# Minibinder mutations at the surface of a YCII-related protein

The target is a YCII-related domain-containing protein from Candidatus Glassbacteria: MEKIEYAVILKPARENFIRTITTEESRAVEGHFEYFKMLFEKGALKYAGRCEDGYLGLAILECENEPEARALMAEDPAIASGVFEHTIKAWRTALVVERWS

The starting design is an 82-residue minibinder: GENLLELAEERFDPANVKRIALAIDDLFRNGEEFKDEDELMEALKERFEDDPEITDEEIEGVVEAFSKMDEEEFERYLDRFI

The target site is largely helical, with hydrophobic F17, I18, V29, F33 and F36 among polar R19, T23, S26, R27, E30 and H32. Strands contribute A48, R50 and F84, and loops add I21, T22, E52 and G54. The binder faces it mainly with helix 2 and its C-terminal end.

All structures and binding effects described here, however plausible, are computed and not measured. Mutations always refer to the binder, and each mutant is built on and compared with the running best, initially the starting design.

## 1. Mutant K18R/R19T

K18R/R19T ranks far lower than the starting design. In helix 2, binder K18 originally forms a salt bridge with target E30, while binder R19 lies along target I21, T22, T23 and S26, hydrogen-bonding to T23 and the I21 backbone. The mutant cannot be placed reliably. Threonine may be too short to replace arginine, but the two effects are not separated.

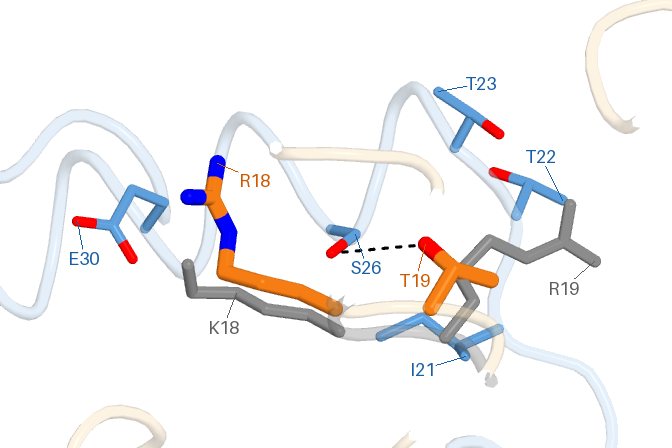
R19T and K18R near target I21, T22, T23, S26 and E30, with old side chains gray, new ones orange and target residues blue. Throughout, dashed lines are the polar contacts of just the one model drawn; some don't hold up in repeat predictions, and the text doesn't count them.

## 2. Mutant P14V

P14V is computed to be unfavorable. Proline, at the start of binder helix 2, only grazes target E30, whereas valine rests against it. The added contact probably offers little, since a hydrocarbon side chain cannot hydrogen-bond to a carboxylate.

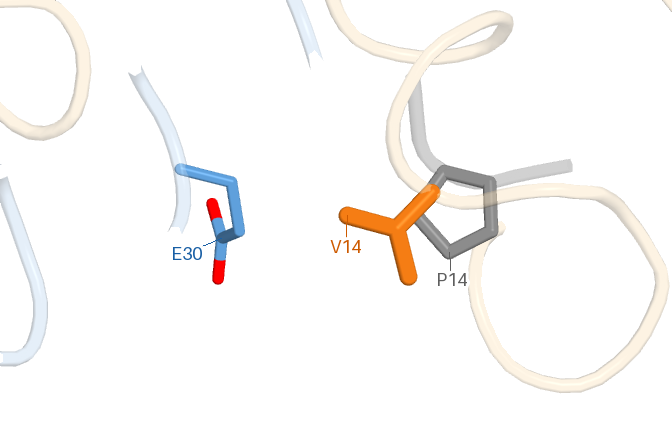
P14V beside target E30.

## 3. Mutant A15Q/R47Y

A15Q/R47Y is predicted to be very harmful. Like alanine, binder Q15 sits against target T23, S26 and R27, and it adds hydrogen bonds to E30 and the R27 backbone. In helix 3, Y47 replaces a like-charge approach to target R19 with packing. However, binder D13 loses its salt bridge to target R27, binder N16 its hydrogen bond to target T23, and binder R19 its packing against target I21. The local gains may come at the cost of how helix 2 is seated.

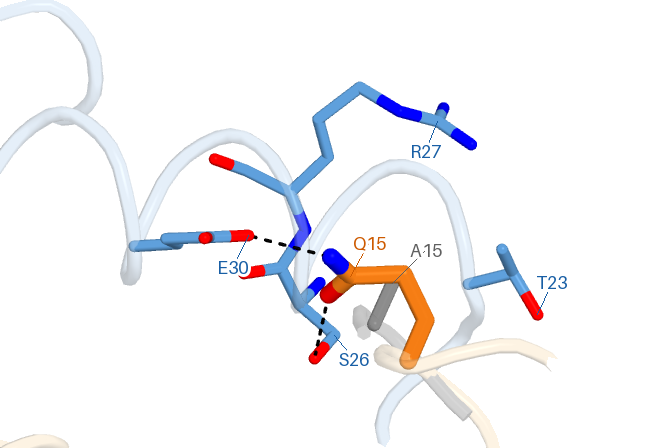
A15Q with target T23, S26, R27 and E30.

## 4. Mutant D13E/D26T

D13E/D26T ranks much worse. The original aspartates form salt bridges, binder D13 with target R27 and binder D26 with target R19. The longer E13, in the loop before helix 2, hydrogen-bonds to target T23 instead, and T26 finds no lasting partner. Losing both charge pairs is a likely cause, though their shares are unknown.

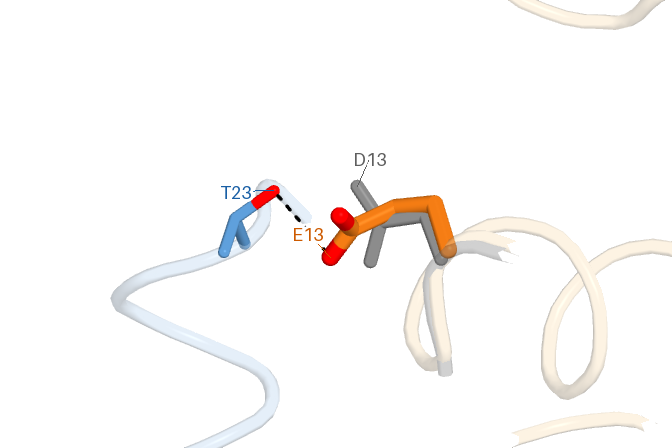
D13E near target T23, with the old binder laid onto the new pose.

## 5. Mutant R19H/D26Y

For R19H/D26Y, the computed effect is strongly unfavorable. The mutations remove the binder arginine that follows target I21 to T23 and the aspartate that pairs with target R19. No dependable complex emerges, so the new rings cannot be assigned contacts.

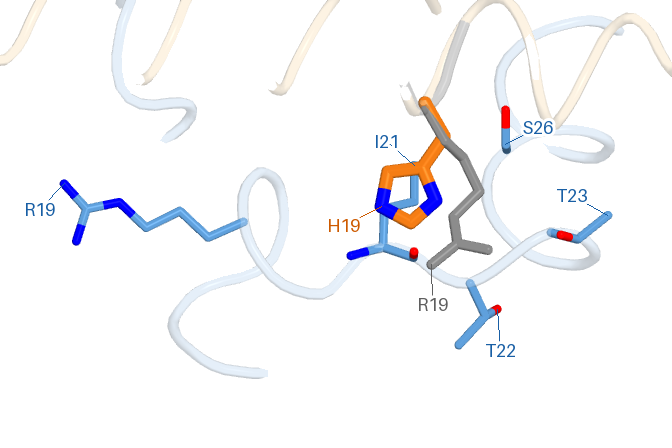
R19H near target R19, I21, T22, T23 and S26, with the mutant laid onto the earlier design's pose.

## 6. Mutant P14S

P14S ranks higher and becomes the running best. Serine hydrogen-bonds to target E30, which proline hardly reached, and the backbone of binder A15 now bonds to E30 too. Binder R80 loses a salt bridge with target E34. Unlike proline or valine, serine offers the carboxylate a hydroxyl donor, which plausibly explains the gain.

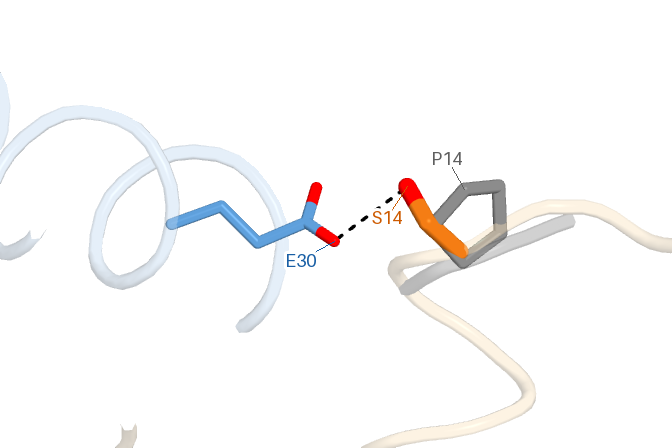
P14S beside target E30.

## 7. Mutant G1S/K18L

G1S/K18L is predicted to be helpful and is carried forward with P14S. Binder position 1 has no stable target contact before or after. Position 18 trades a salt bridge with target E30 for hydrophobic packing against V29, and binder R29 gains a hydrogen bond to the target E52 backbone. Covering a nonpolar surface may be worth more than this charge pair, although G1S could also contribute.

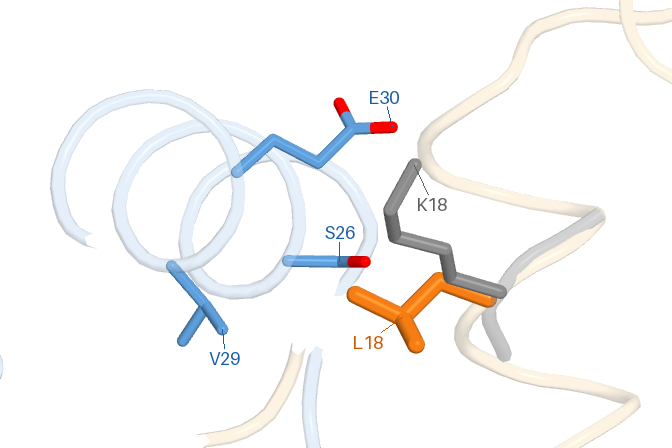
K18L with target S26, V29 and E30.

## 8. Mutant R19M

R19M ranks below the running best. Methionine still lies along target I21, T22, T23 and S26 but makes neither of arginine's hydrogen bonds, and binder E53 loses its bond to the target T23 backbone. A long, flexible chain apparently supplies the packing but cannot stand in for the polar tip.

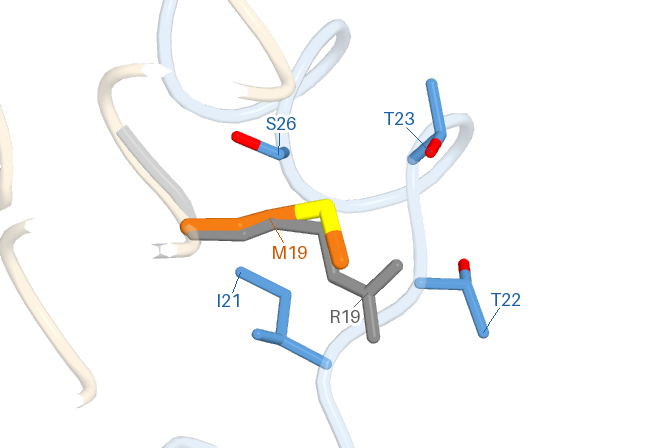
R19M against target I21, T22, T23 and S26.

## 9. Mutant R19F/F81Y

The prediction for R19F/F81Y is severely harmful. Binder F81, near the C terminus, ordinarily nestles among target F17, I18, V29, R50 and F84. Tyrosine adds a hydroxyl to that ring, while phenylalanine at position 19 removes the hydrogen-bonding side chain. The mutant's placement is too uncertain to show which matters more.

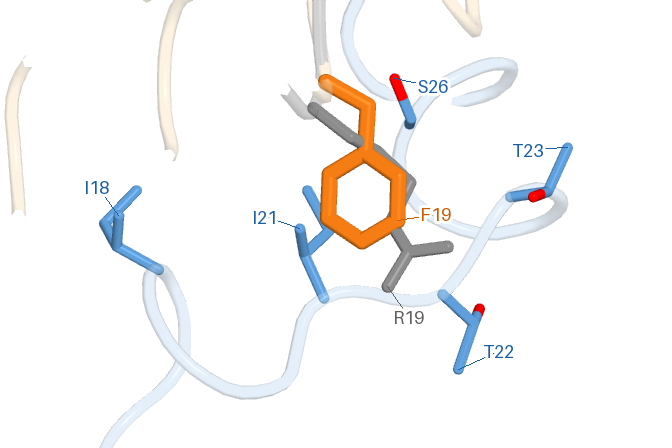
R19F near target I18, I21, T22, T23 and S26.

## 10. Mutant R19H

R19H on its own ranks far worse. Histidine still contacts target I21, T22 and T23 and hydrogen-bonds to I21 and T23, but it no longer touches S26. Binder N16 also loses its bond to target T23. These changes only partly explain so large a drop; arginine's length and charge may matter beyond its hydrogen bonds.

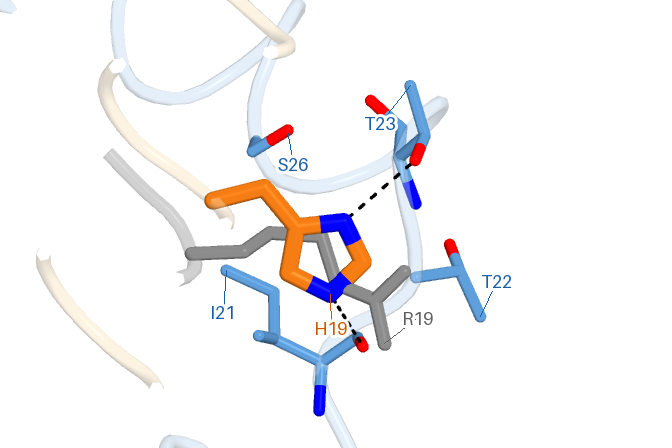
R19H against target I21, T22, T23 and S26.

## 11. Mutant R29T/L78F

R29T/L78F is computed to be unfavorable. Binder R29, in helix 2, reaches target E52 with a salt bridge and a backbone hydrogen bond, and the short, neutral threonine keeps neither. In helix 5, position 78 only brushes target R50 with either side chain. Binder L18 also leaves target V29. The lost E52 pairing is the more evident explanation, though it is not isolated.

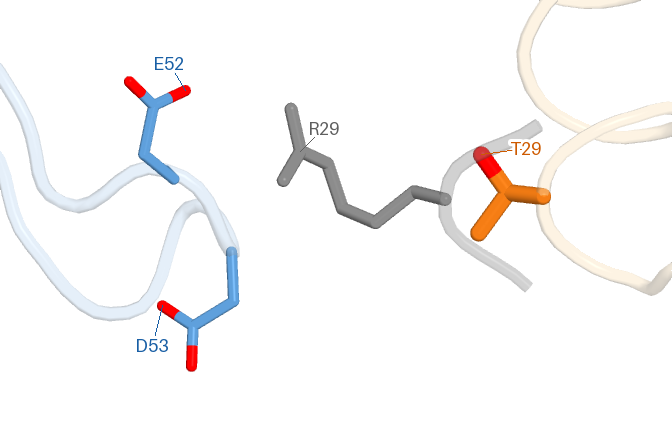
R29T near target E52 and D53.

## 12. Mutant R19V/I82R

R19V/I82R falls to a much lower rank. The binder's terminal I82 normally leans on target F33 and F36, and the mutant yields no trustworthy pose. A charged group may suit that aromatic surface poorly, but valine's lack of reach and hydrogen-bonding groups at position 19 could alone account for the result.

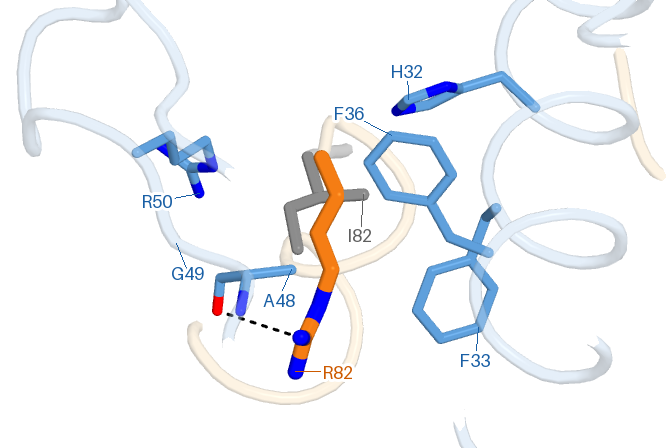
I82R near target H32, F33, F36, A48, G49 and R50.

## 13. Mutant L18K/D79E

L18K/D79E is predicted to be harmful. Restoring lysine recovers the salt bridge to target E30 but gives up the V29 contact, and binder R29 loses its bond to the target E52 backbone. Position 79, in helix 5, stays at the fringe of target F33. This mirrors mutant 7 and supports leucine at position 18, though a second mutation is again present.

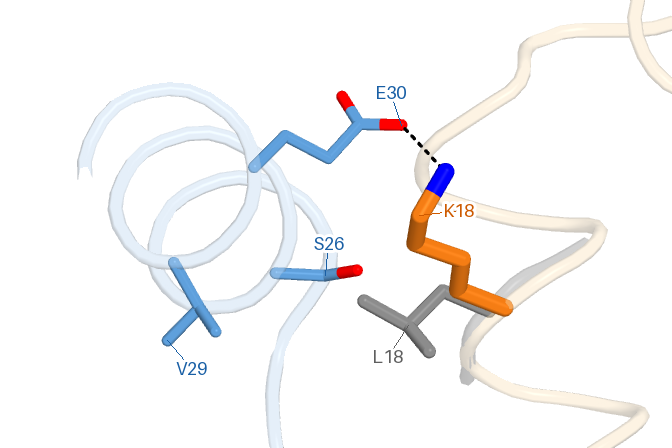
L18K with target S26, V29 and E30.

## 14. Mutant D79Y

D79Y is predicted to be harmless, ranking about level with the running best, and is not retained. Tyrosine settles against target F33, which aspartate scarcely met, and binder F81 gains contact with target G54. The contacts do not explain why the extra packing brings no gain.

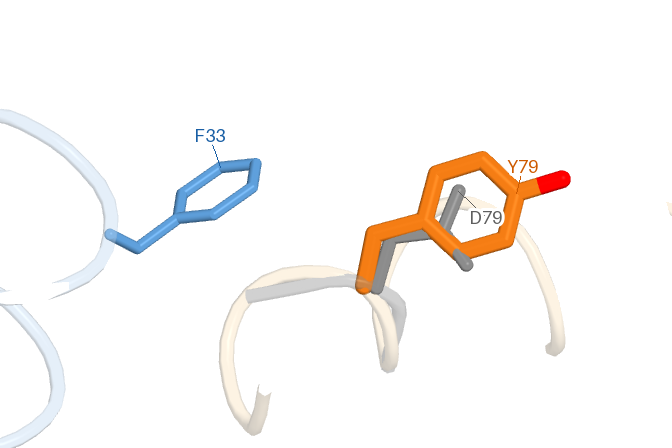
D79Y beside target F33.

## 15. Mutant R19I/F81R

R19I/F81R is computed to be highly unfavorable, and its binding mode is unresolved. Isoleucine cannot make arginine's side-chain hydrogen bonds to target I21 and T23. Arginine at position 81 would bring a positive charge into a mostly hydrophobic patch beside target R50. Either could be damaging.

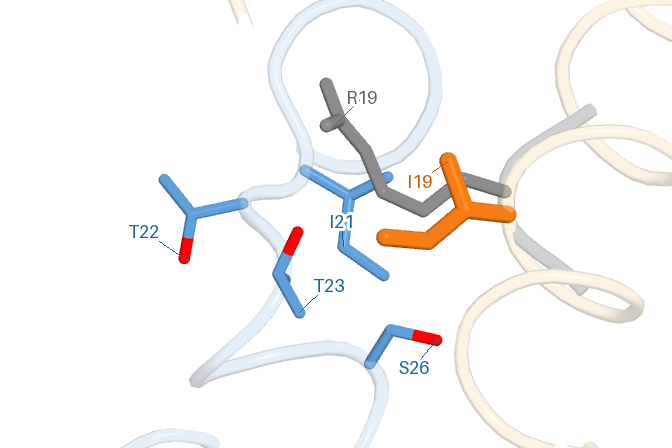
R19I near target I21, T22, T23 and S26.

## 16. Mutant L18R/R19K

L18R/R19K ranks far below the running best. Binder R18 contacts target E30 in place of V29. K19 keeps a hydrogen bond to target T23 but loses the I21 backbone bond and the S26 contact, and binder A15 loses its bond to target E30. Conserving the charge at position 19 is not enough in this pair, perhaps because lysine lacks arginine's broad, forked tip.

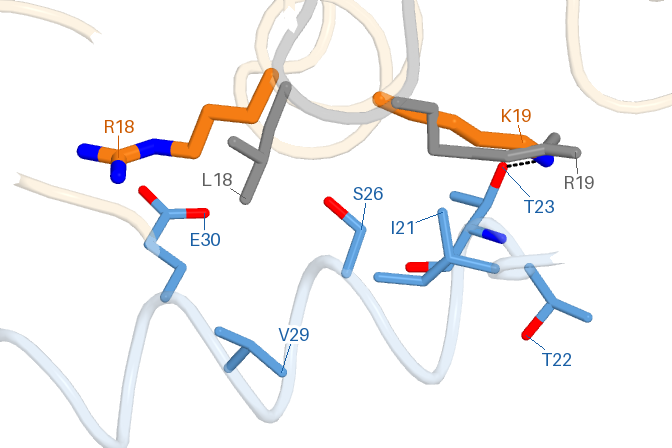
R19K and L18R with target I21, T22, T23, S26, V29 and E30.

## 17. Mutant R19N/F81S

R19N/F81S is predicted to do major harm. Of arginine's partners, the shorter asparagine retains only target I21. Binder S81 hydrogen-bonds to target R50 but gives up all of the ring's packing, including that against F17, I18, V29 and F84. The small polar residues probably leave too much surface uncovered at both sites.

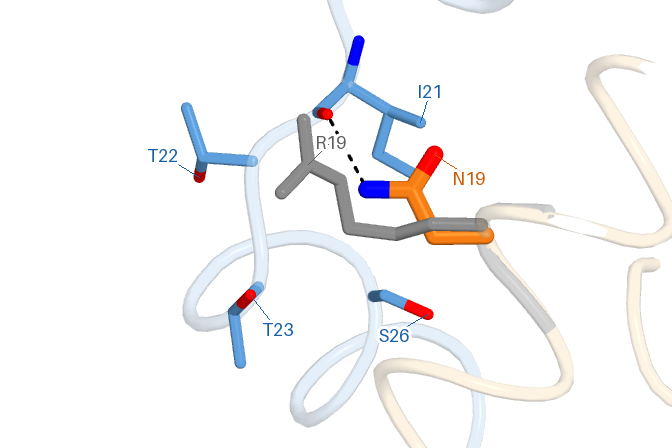
R19N near target I21, T22, T23 and S26.

## 18. Mutant D26M/F81L

D26M/F81L ranks worse. Binder M26 exchanges the salt bridge with target R19 for packing against target I18 and R19. Binder L81 keeps target I18, V29 and R50, including the backbone hydrogen bond, but no longer reaches F17 or F84. The lost charge pair, the less complete filling of the patch, or both may be responsible.

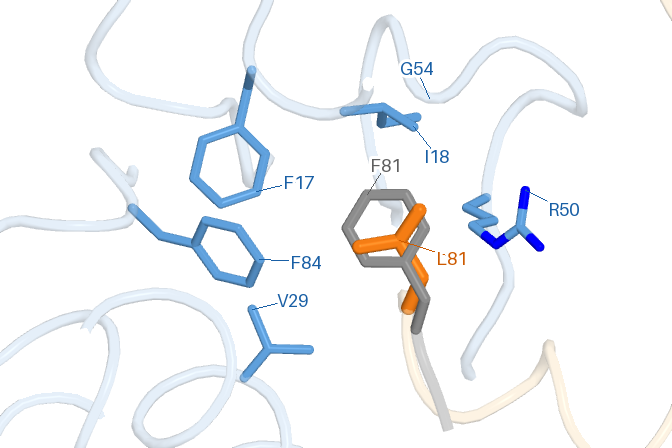
F81L among target F17, I18, V29, R50, G54 and F84.

## The best design and what the target favors

The best design is G1S/P14S/K18L, from mutant 7. It ranks far higher than the start and has a confidently predicted interface.

Its sequence is: SENLLELAEERFDSANVLRIALAIDDLFRNGEEFKDEDELMEALKERFEDDPEITDEEIEGVVEAFSKMDEEEFERYLDRFI

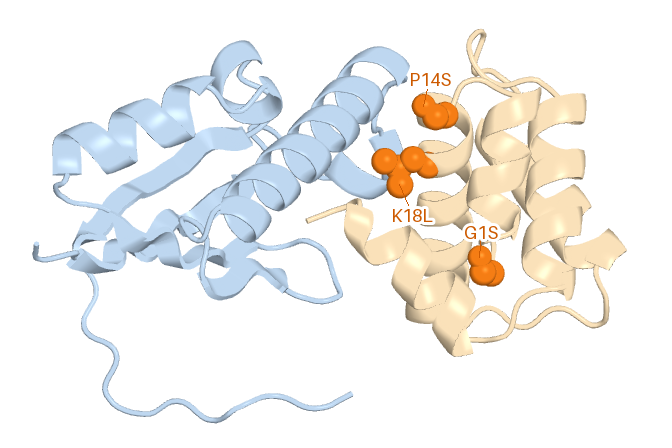
The final complex, with the target pale blue, the binder pale orange and side chains that differ from the start as orange spheres.

The predictions most clearly favor arginine at binder position 19, combining long reach with hydrogen bonds to target I21 and T23. Every mutant replacing it ranks lower, including the single mutations to methionine and histidine. At binder position 14 they favor a small hydrogen-bond donor, serine, facing target E30.

Paired mutations give less certain support for the rest. The predictions favor leucine over a basic residue at binder position 18, covering target V29, and hydrophobic binder F81 and I82 against the target's aromatic residues. They also favor keeping binder A15 small and retaining the salt bridges from binder D13, D26 and R29 to target R27, R19 and E52, respectively.

The predictions argue against shortening binder R19, breaking those charge pairs, or making the C-terminal residues polar. They give no support to adding contacts for their own sake: extra packing from binder V14 lowers the rank, and that from binder Y79 leaves it about the same.